# Mutating a minibinder against 2-C-methyl-D-erythritol 2,4-cyclodiphosphate synthase

Target, bacterial 2-C-methyl-D-erythritol 2,4-cyclodiphosphate synthase: MNIRIGNGYDMHRLVSDRPLILGGVNIPHTLGLLGHSDADVLTHAIMDAMLGALSLGDIGHYFPPTDDKWAGADSLVLLQQVHQLIQEQGWQVSNIDSVVVAERPKLKPHIHQMRAKIAGVLQLEPNQVGVKATTNEKLGPTGREEGICAYAVVLLSGVSNA

Starting binder: DDDDDDEEEEEAERELEELIEQLQIYLDYFEKDAPSDSPEEVREYIEQYESLMLFIRRFRRRNGVDDERMNELVRELRKAVRKVKKRLQ

A model of the two together, with the target as the first chain:
């Protein structure tokens, strides 16, 4: 069986006057994440994991923050493009696991929606997309609510045409 | 010009359905989970609830939508949150 593993990590600063988008879900909160795109840190970590599994670099290579084409971009659209890229390389996603580290807001009510949206883009069932949320126990930048980070691991399997 | 109106209407309908789902999720929390959570946890969810209500108000203003399902859920959620707030005092 031809398999590859990748991981991704991303962090964005919490600021006023931006929506909080995680896994494509607009989360009710007073702060949001700062970035050139919609700053969906979870979806970004997943994209980096997918690219990393094939040693294709990171999302900054494919969606440079200096390119106005991606200003304000919906990260689920970017995820779809990364998905197409790995399929063109002869690979498919088997499953994903991830962690979002945030003190606030509480993310548990929104996890099902995040899983459903990510799975929909990747043509997976929701049980193939793991999303977990935890605090950082009030320690460090995430514990001080300066930002939110996400970590993702992706398993890819090769599609064989004999 | 009609294609632009259709796309905006479809997007508003998707947003509406997502907001209805969020309203139901928060109602379930305040009815089912809040009684057994710590006061600190409940207060954090109340802050999120207030953010959700602001988001609903902006959505209605932006789209001009008067949806009966949303109205009922908003009323039920406000009632549930009022009950929870009384227990915290």

Every structure and binding effect described here is a computational prediction, not a measurement.

## Step 1: D4S, Y26F, Q48D

In the binder's first helix, D4 has no steady contact and Y26 hydrogen-bonds to target H110. In the second, Q48 lies against target P105 and K106. With these mutations, the binder likely ranks alongside the running best, so the starting design stays. D48 adds a salt bridge to target R104, while F26 shifts to target P109 and binder Q22 loses contacts. Gains and losses may cancel.

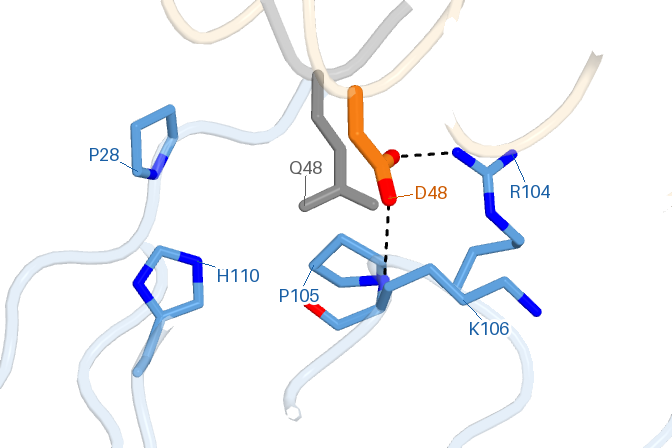
Q48D near target R104, P105 and K106, with the old side chain gray, the new one orange and target residues blue. The close-ups each come from a single predicted structure, whose polar contacts are dashed; a bond that most other predictions lack is treated as absent in the text.

## Step 2: E21A, Y26F, E44L

Alongside Y26F, these mutations replace E21, which hydrogen-bonds to target Q113, and E44, which pairs with target K106. The predicted consequence for complex formation is a loss. A21 makes no steady contact, F26 only grazes target H110, and L44 keeps its packing without the salt bridge. Losing these polar interactions probably costs binding.

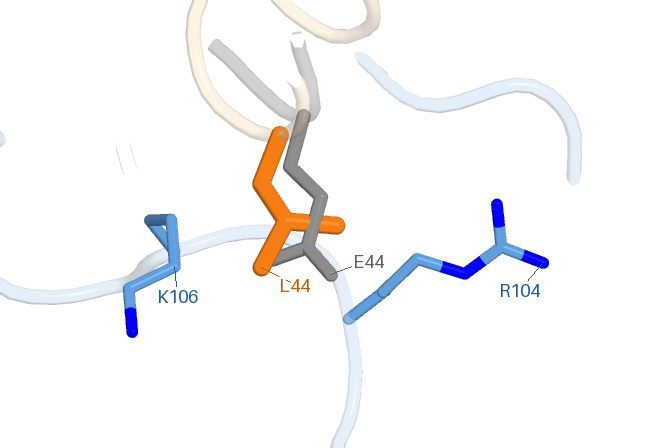
E44L beside target R104 and K106.

## Step 3: E21H, I25Y, Y45F

Binder E21 contacts target Q113, I25 rests on target P109, and Y45 lies against target K106 and P109. The variant's predicted affinity comes out far behind the running best. No reliable pose emerges, so crowding by the larger Y25 is only a guess.

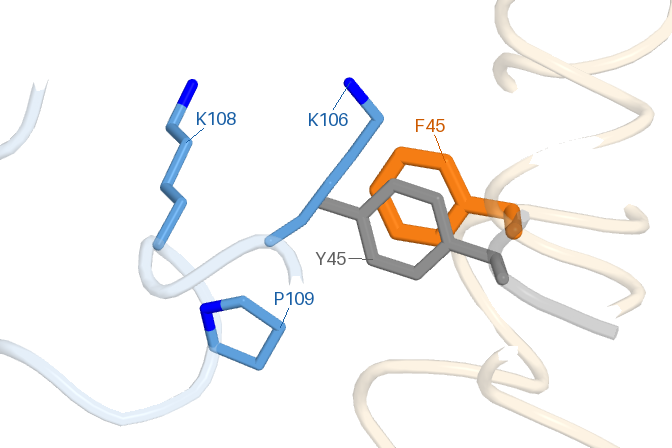
Y45F near target K106, K108 and P109.

## Step 4: E18K, Y26F, E41H

Y26F now accompanies changes to E18 and E41, which form salt bridges with target K117 and K106, respectively. This binder likely ranks far below the running best. Its placement is uncertain, but two acids are gone, and K18 could repel the lysine its predecessor attracted.

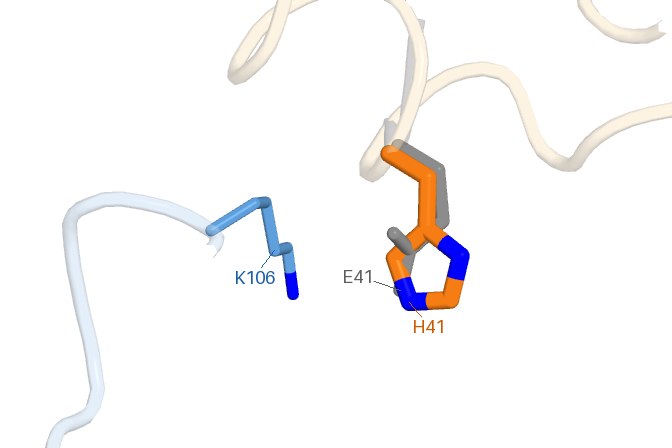
E41H near target K106, overlaid on the earlier pose.

## Step 5: Q22E, E44W, E47R

Binder Q22 hydrogen-bonds to the target's N26 backbone, while E44 and E47 pair with target K106 and R104. Complex formation is predicted to suffer greatly, and no dependable pose is found. Removing both acids and placing an arginine near target R104 plausibly spoils the charge match.

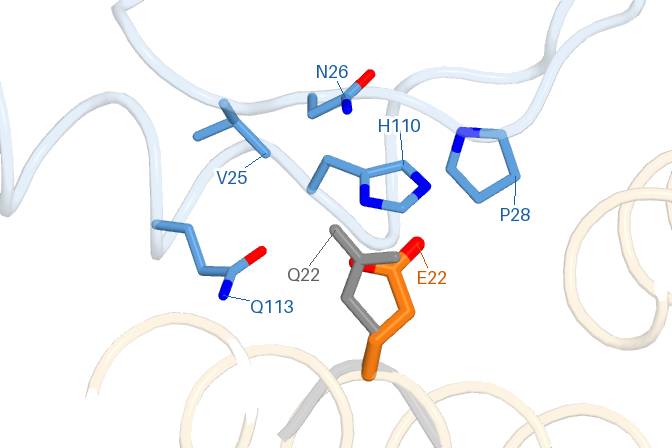
Q22E near target N26, P28 and H110, overlaid on the earlier pose.

## Step 6: Q22M, I25G, Q48D

Besides its hydrogen bond, binder Q22 touches target P28 and H110. I25 sits on target P109, and Q48 on target P105 and K106. The predicted affinity comes out ahead, and all three mutations enter the running best.

M22 packs against target P28 and H110, rings that suit a flexible, nonpolar side chain. D48 pairs with target R104 and retains the hydrogen bond to the K106 backbone. G25 scarcely reaches target P109, but binder Y26 now packs there, and binder D33 gains a salt bridge to target K108. Removing bulk may let the first helix settle differently, though no mutation can take sole credit.

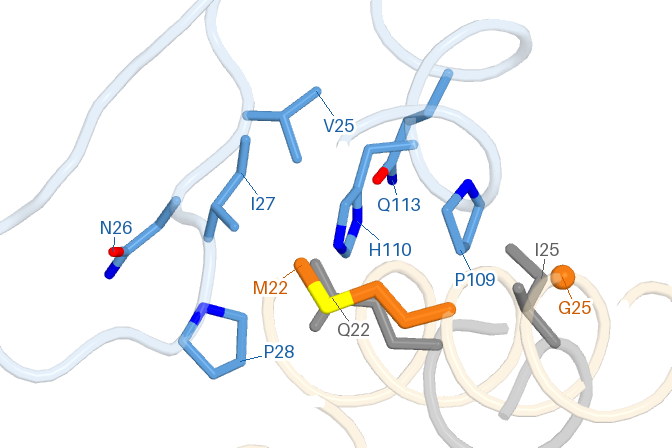
Q22M and I25G near target P28, P109 and H110.

## Step 7: E18F, E21N, Y26L

Binder E18 and E21 both touch target Q113, E18 also pairs with target K117, and Y26 covers target P109 and H110. With these mutations, the binder likely ranks far below the running best. The pose is unresolved, but losing both acids and an aromatic ring may weaken the first helix's hold.

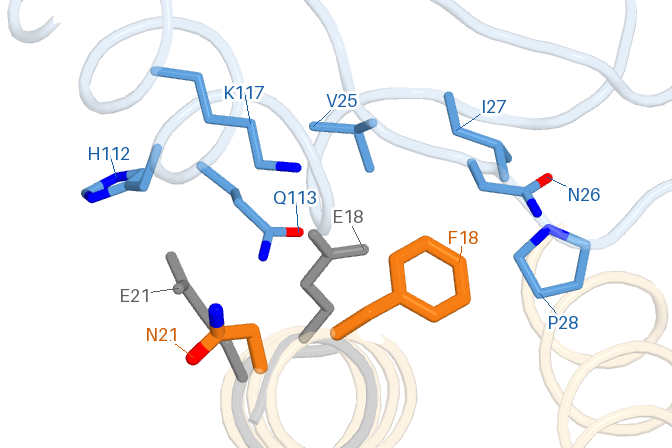
E18F and E21N near target Q113 and K117, overlaid on the earlier pose.

## Step 8: E41T, E47V, F55I

Binder E41 and E47 pair with target K106 and R104, and F55 lies on target P28. The predicted effect on complex formation is a loss. I55 still reaches that proline, whereas T41 has no steady partner and V47 only brushes the arginine. The two missing salt bridges are the likelier cause.

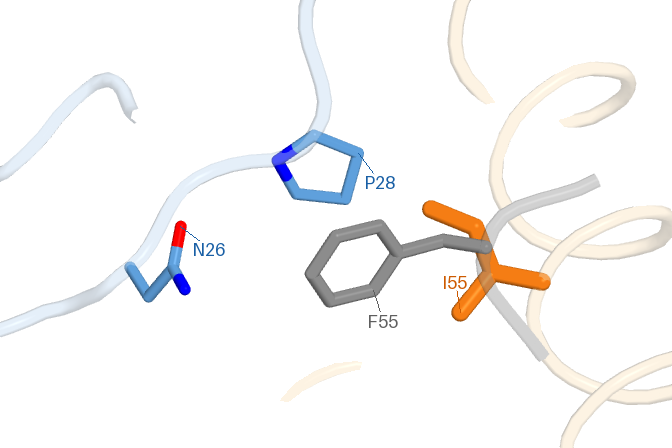
F55I near target N26 and P28.

## Step 9: E41W, E44D, D48Q

Binder E41 and E44 share target K106, and D48 pairs with target R104. The modelled affinity comes out far behind the running best. W41 and Q48 touch the target without forming salt bridges. D44 pairs with both basic residues, but its backbone hydrogen bond to target R104 is gone. One short acid apparently cannot replace three.

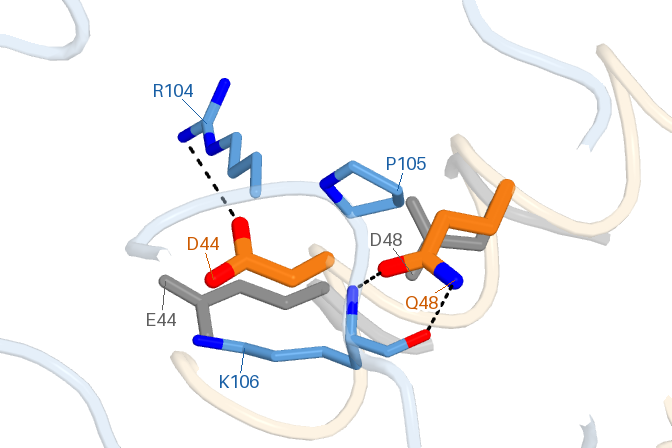
D48Q and E44D beside target R104, P105 and K106.

## Step 10: E21Q, Y26R, E44Q

Binder E21 touches target Q113, Y26 meets target P109 and H110, and E44 engages target R104 and K106. This variant likely ranks far below the running best and has no trustworthy pose. All three mutations make the binder more positive, probably a poor match for this basic surface.

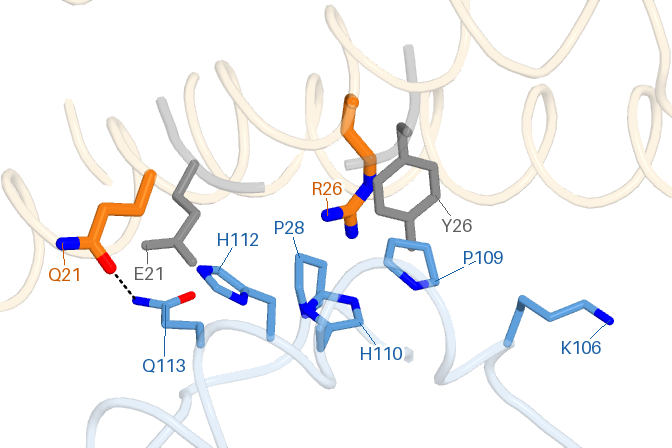
Y26R and E21Q near target P109, H110 and Q113.

## Step 11: E18D, Y26F, K85R

Binder E18 pairs with target K117, Y26 hydrogen-bonds to target H110, and K85, in the third helix, has no steady contact. The predicted consequence is a gain, and this trio joins the running best.

D18 keeps the salt bridge and hydrogen-bonds to target Q113. F26 packs on target P109 and H110, so the hydroxyl seems dispensable here. R85 finds no steady partner, while binder L52 and F55 gain contacts with target P28 and I27. Y26F also appeared in level and poorer variants, so its value may depend on its companions.

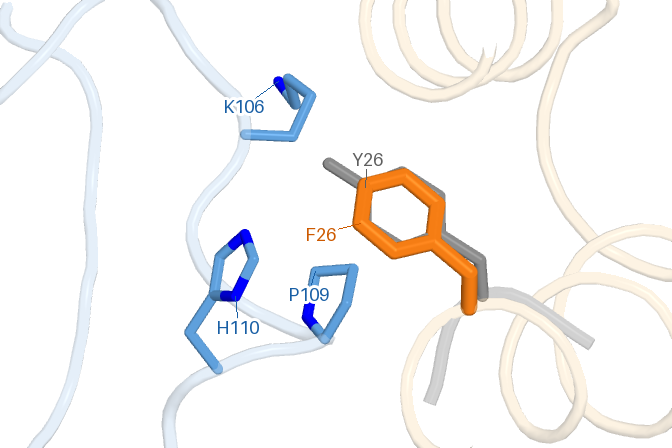
Y26F near target K106, P109 and H110.

## Step 12: E21M, G25M, E44K

Binder E21 touches target Q113, G25 lies just off target P109, and E44 pairs with target K106. The computed affinity falls far behind the running best, with no credible pose. K44 would face like charges, and M25 restores bulk where there may be little room.

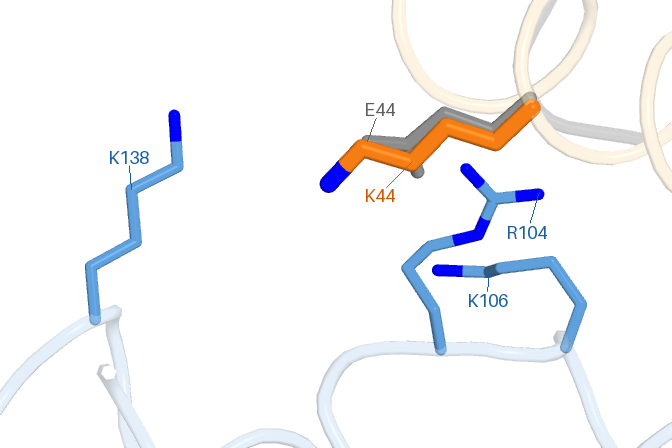
E44K near target R104 and K106, overlaid on the earlier pose.

## Step 13: F26Q, E44S, D48E

Binder F26 covers target P109 and H110, while E44 and D48 hold the target's R104–K106 loop. With these mutations, the binder likely ranks far below the running best. Its pose is uncertain. E48 preserves charge, but probably cannot offset losing a ring and a neighboring acid.

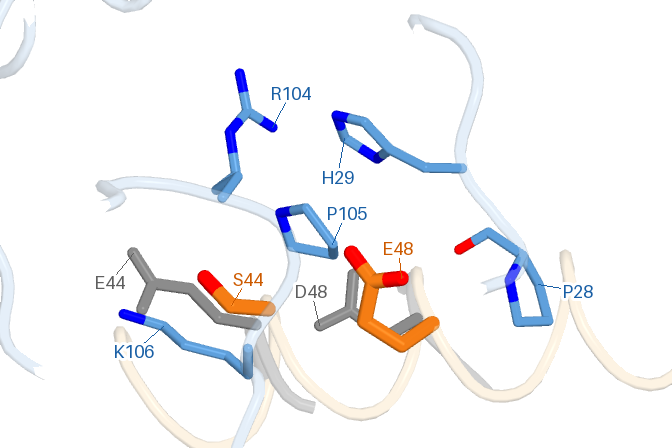
D48E and E44S near target R104, P105 and K106.

## Step 14: D18R, E21D, E44D

Binder D18 pairs with target K117, E21 touches target Q113, and E44 engages target R104 and K106. The predicted result is a large loss. R18 forfeits the salt bridge, although D21 hydrogen-bonds to target Q113. D44 keeps its pairing with target K106 but again lacks the backbone hydrogen bond. Charge reversal is a likely contributor, and glutamate's extra reach may matter too.

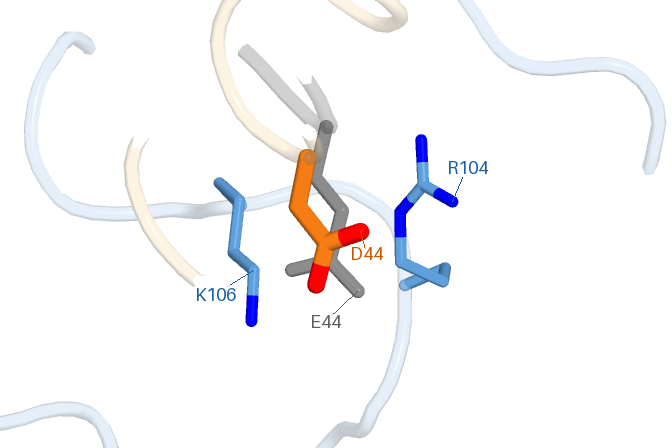
E44D beside target R104 and K106.

## Step 15: E44I, E47D, L52R

Binder E44 and E47 pair with target K106 and R104, and L52 rests on target P28. The predicted affinity comes out behind the running best. R52 hydrogen-bonds to target H29 and the P28 backbone, but positions 44, 47 and 48 all lose their salt bridges, which probably outweighs that gain.

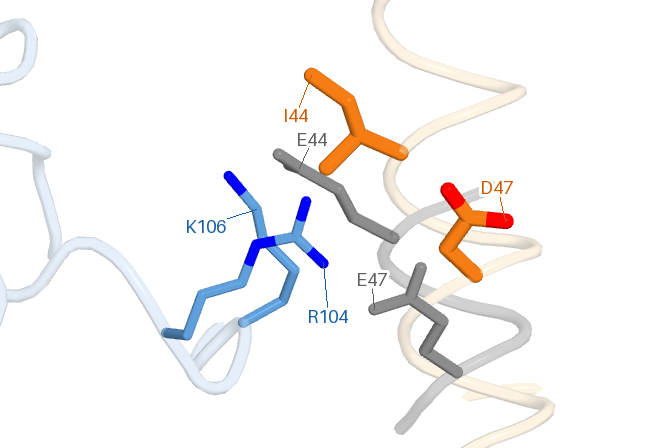
E44I and E47D near target R104 and K106.

## Step 16: E21L, F26L, D48Y

Binder E21 touches target Q113, F26 lies on target P109 and H110, and D48 pairs with target R104. This binder likely ranks far below the running best and cannot be placed reliably. The lost acids, the missing ring and the bulk of Y48 could each contribute.

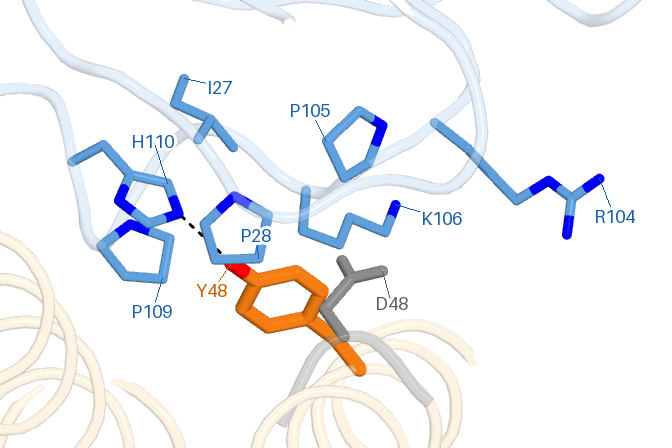
D48Y near target R104, P105 and K106.

## What the target asks of a binder

The best design comes from step 11 and carries E18D, Q22M, I25G, Y26F, Q48D and K85R. It is predicted to bind far better than the starting design, with a confidently modelled interface.

Final binder: DDDDDDEEEEEAERELEDLIEMLQGFLDYFEKDAPSDSPEEVREYIEDYESLMLFIRRFRRRNGVDDERMNELVRELRKAVRKVRKRLQ

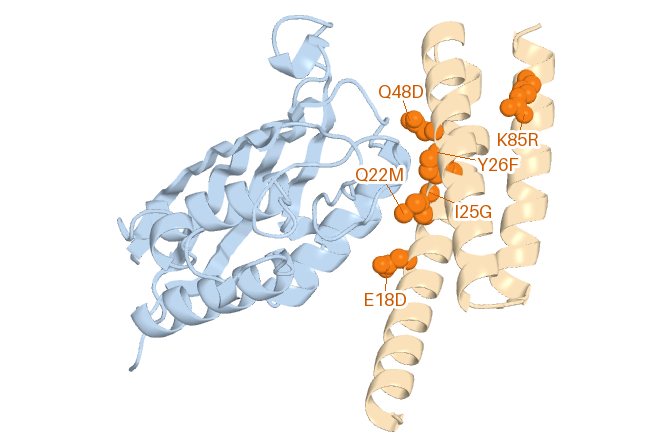
The final complex, with the target pale blue, the binder pale orange and side chains that differ from the start as orange spheres.

The predictions favor acids facing the target's basic residues: binder E41 and E44 at K106, E47 and D48 at R104, D33 at K108, and D18 at K117. They also favor keeping binder E21 against target Q113. Every variant that changes E21 or E44 fares worse, even with aspartate, though other mutations always come along.

The favored packing is largely nonpolar. Binder M22, L52 and F55, together with S51, meet target P28, the aromatic F26 covers target P109 and H110, and Y45 lies along target K106, K108 and P109.

The predictions argue against neutralizing or reversing the interface acids, placing a large side chain at binder position 25, or giving up the aromatic ring at position 26.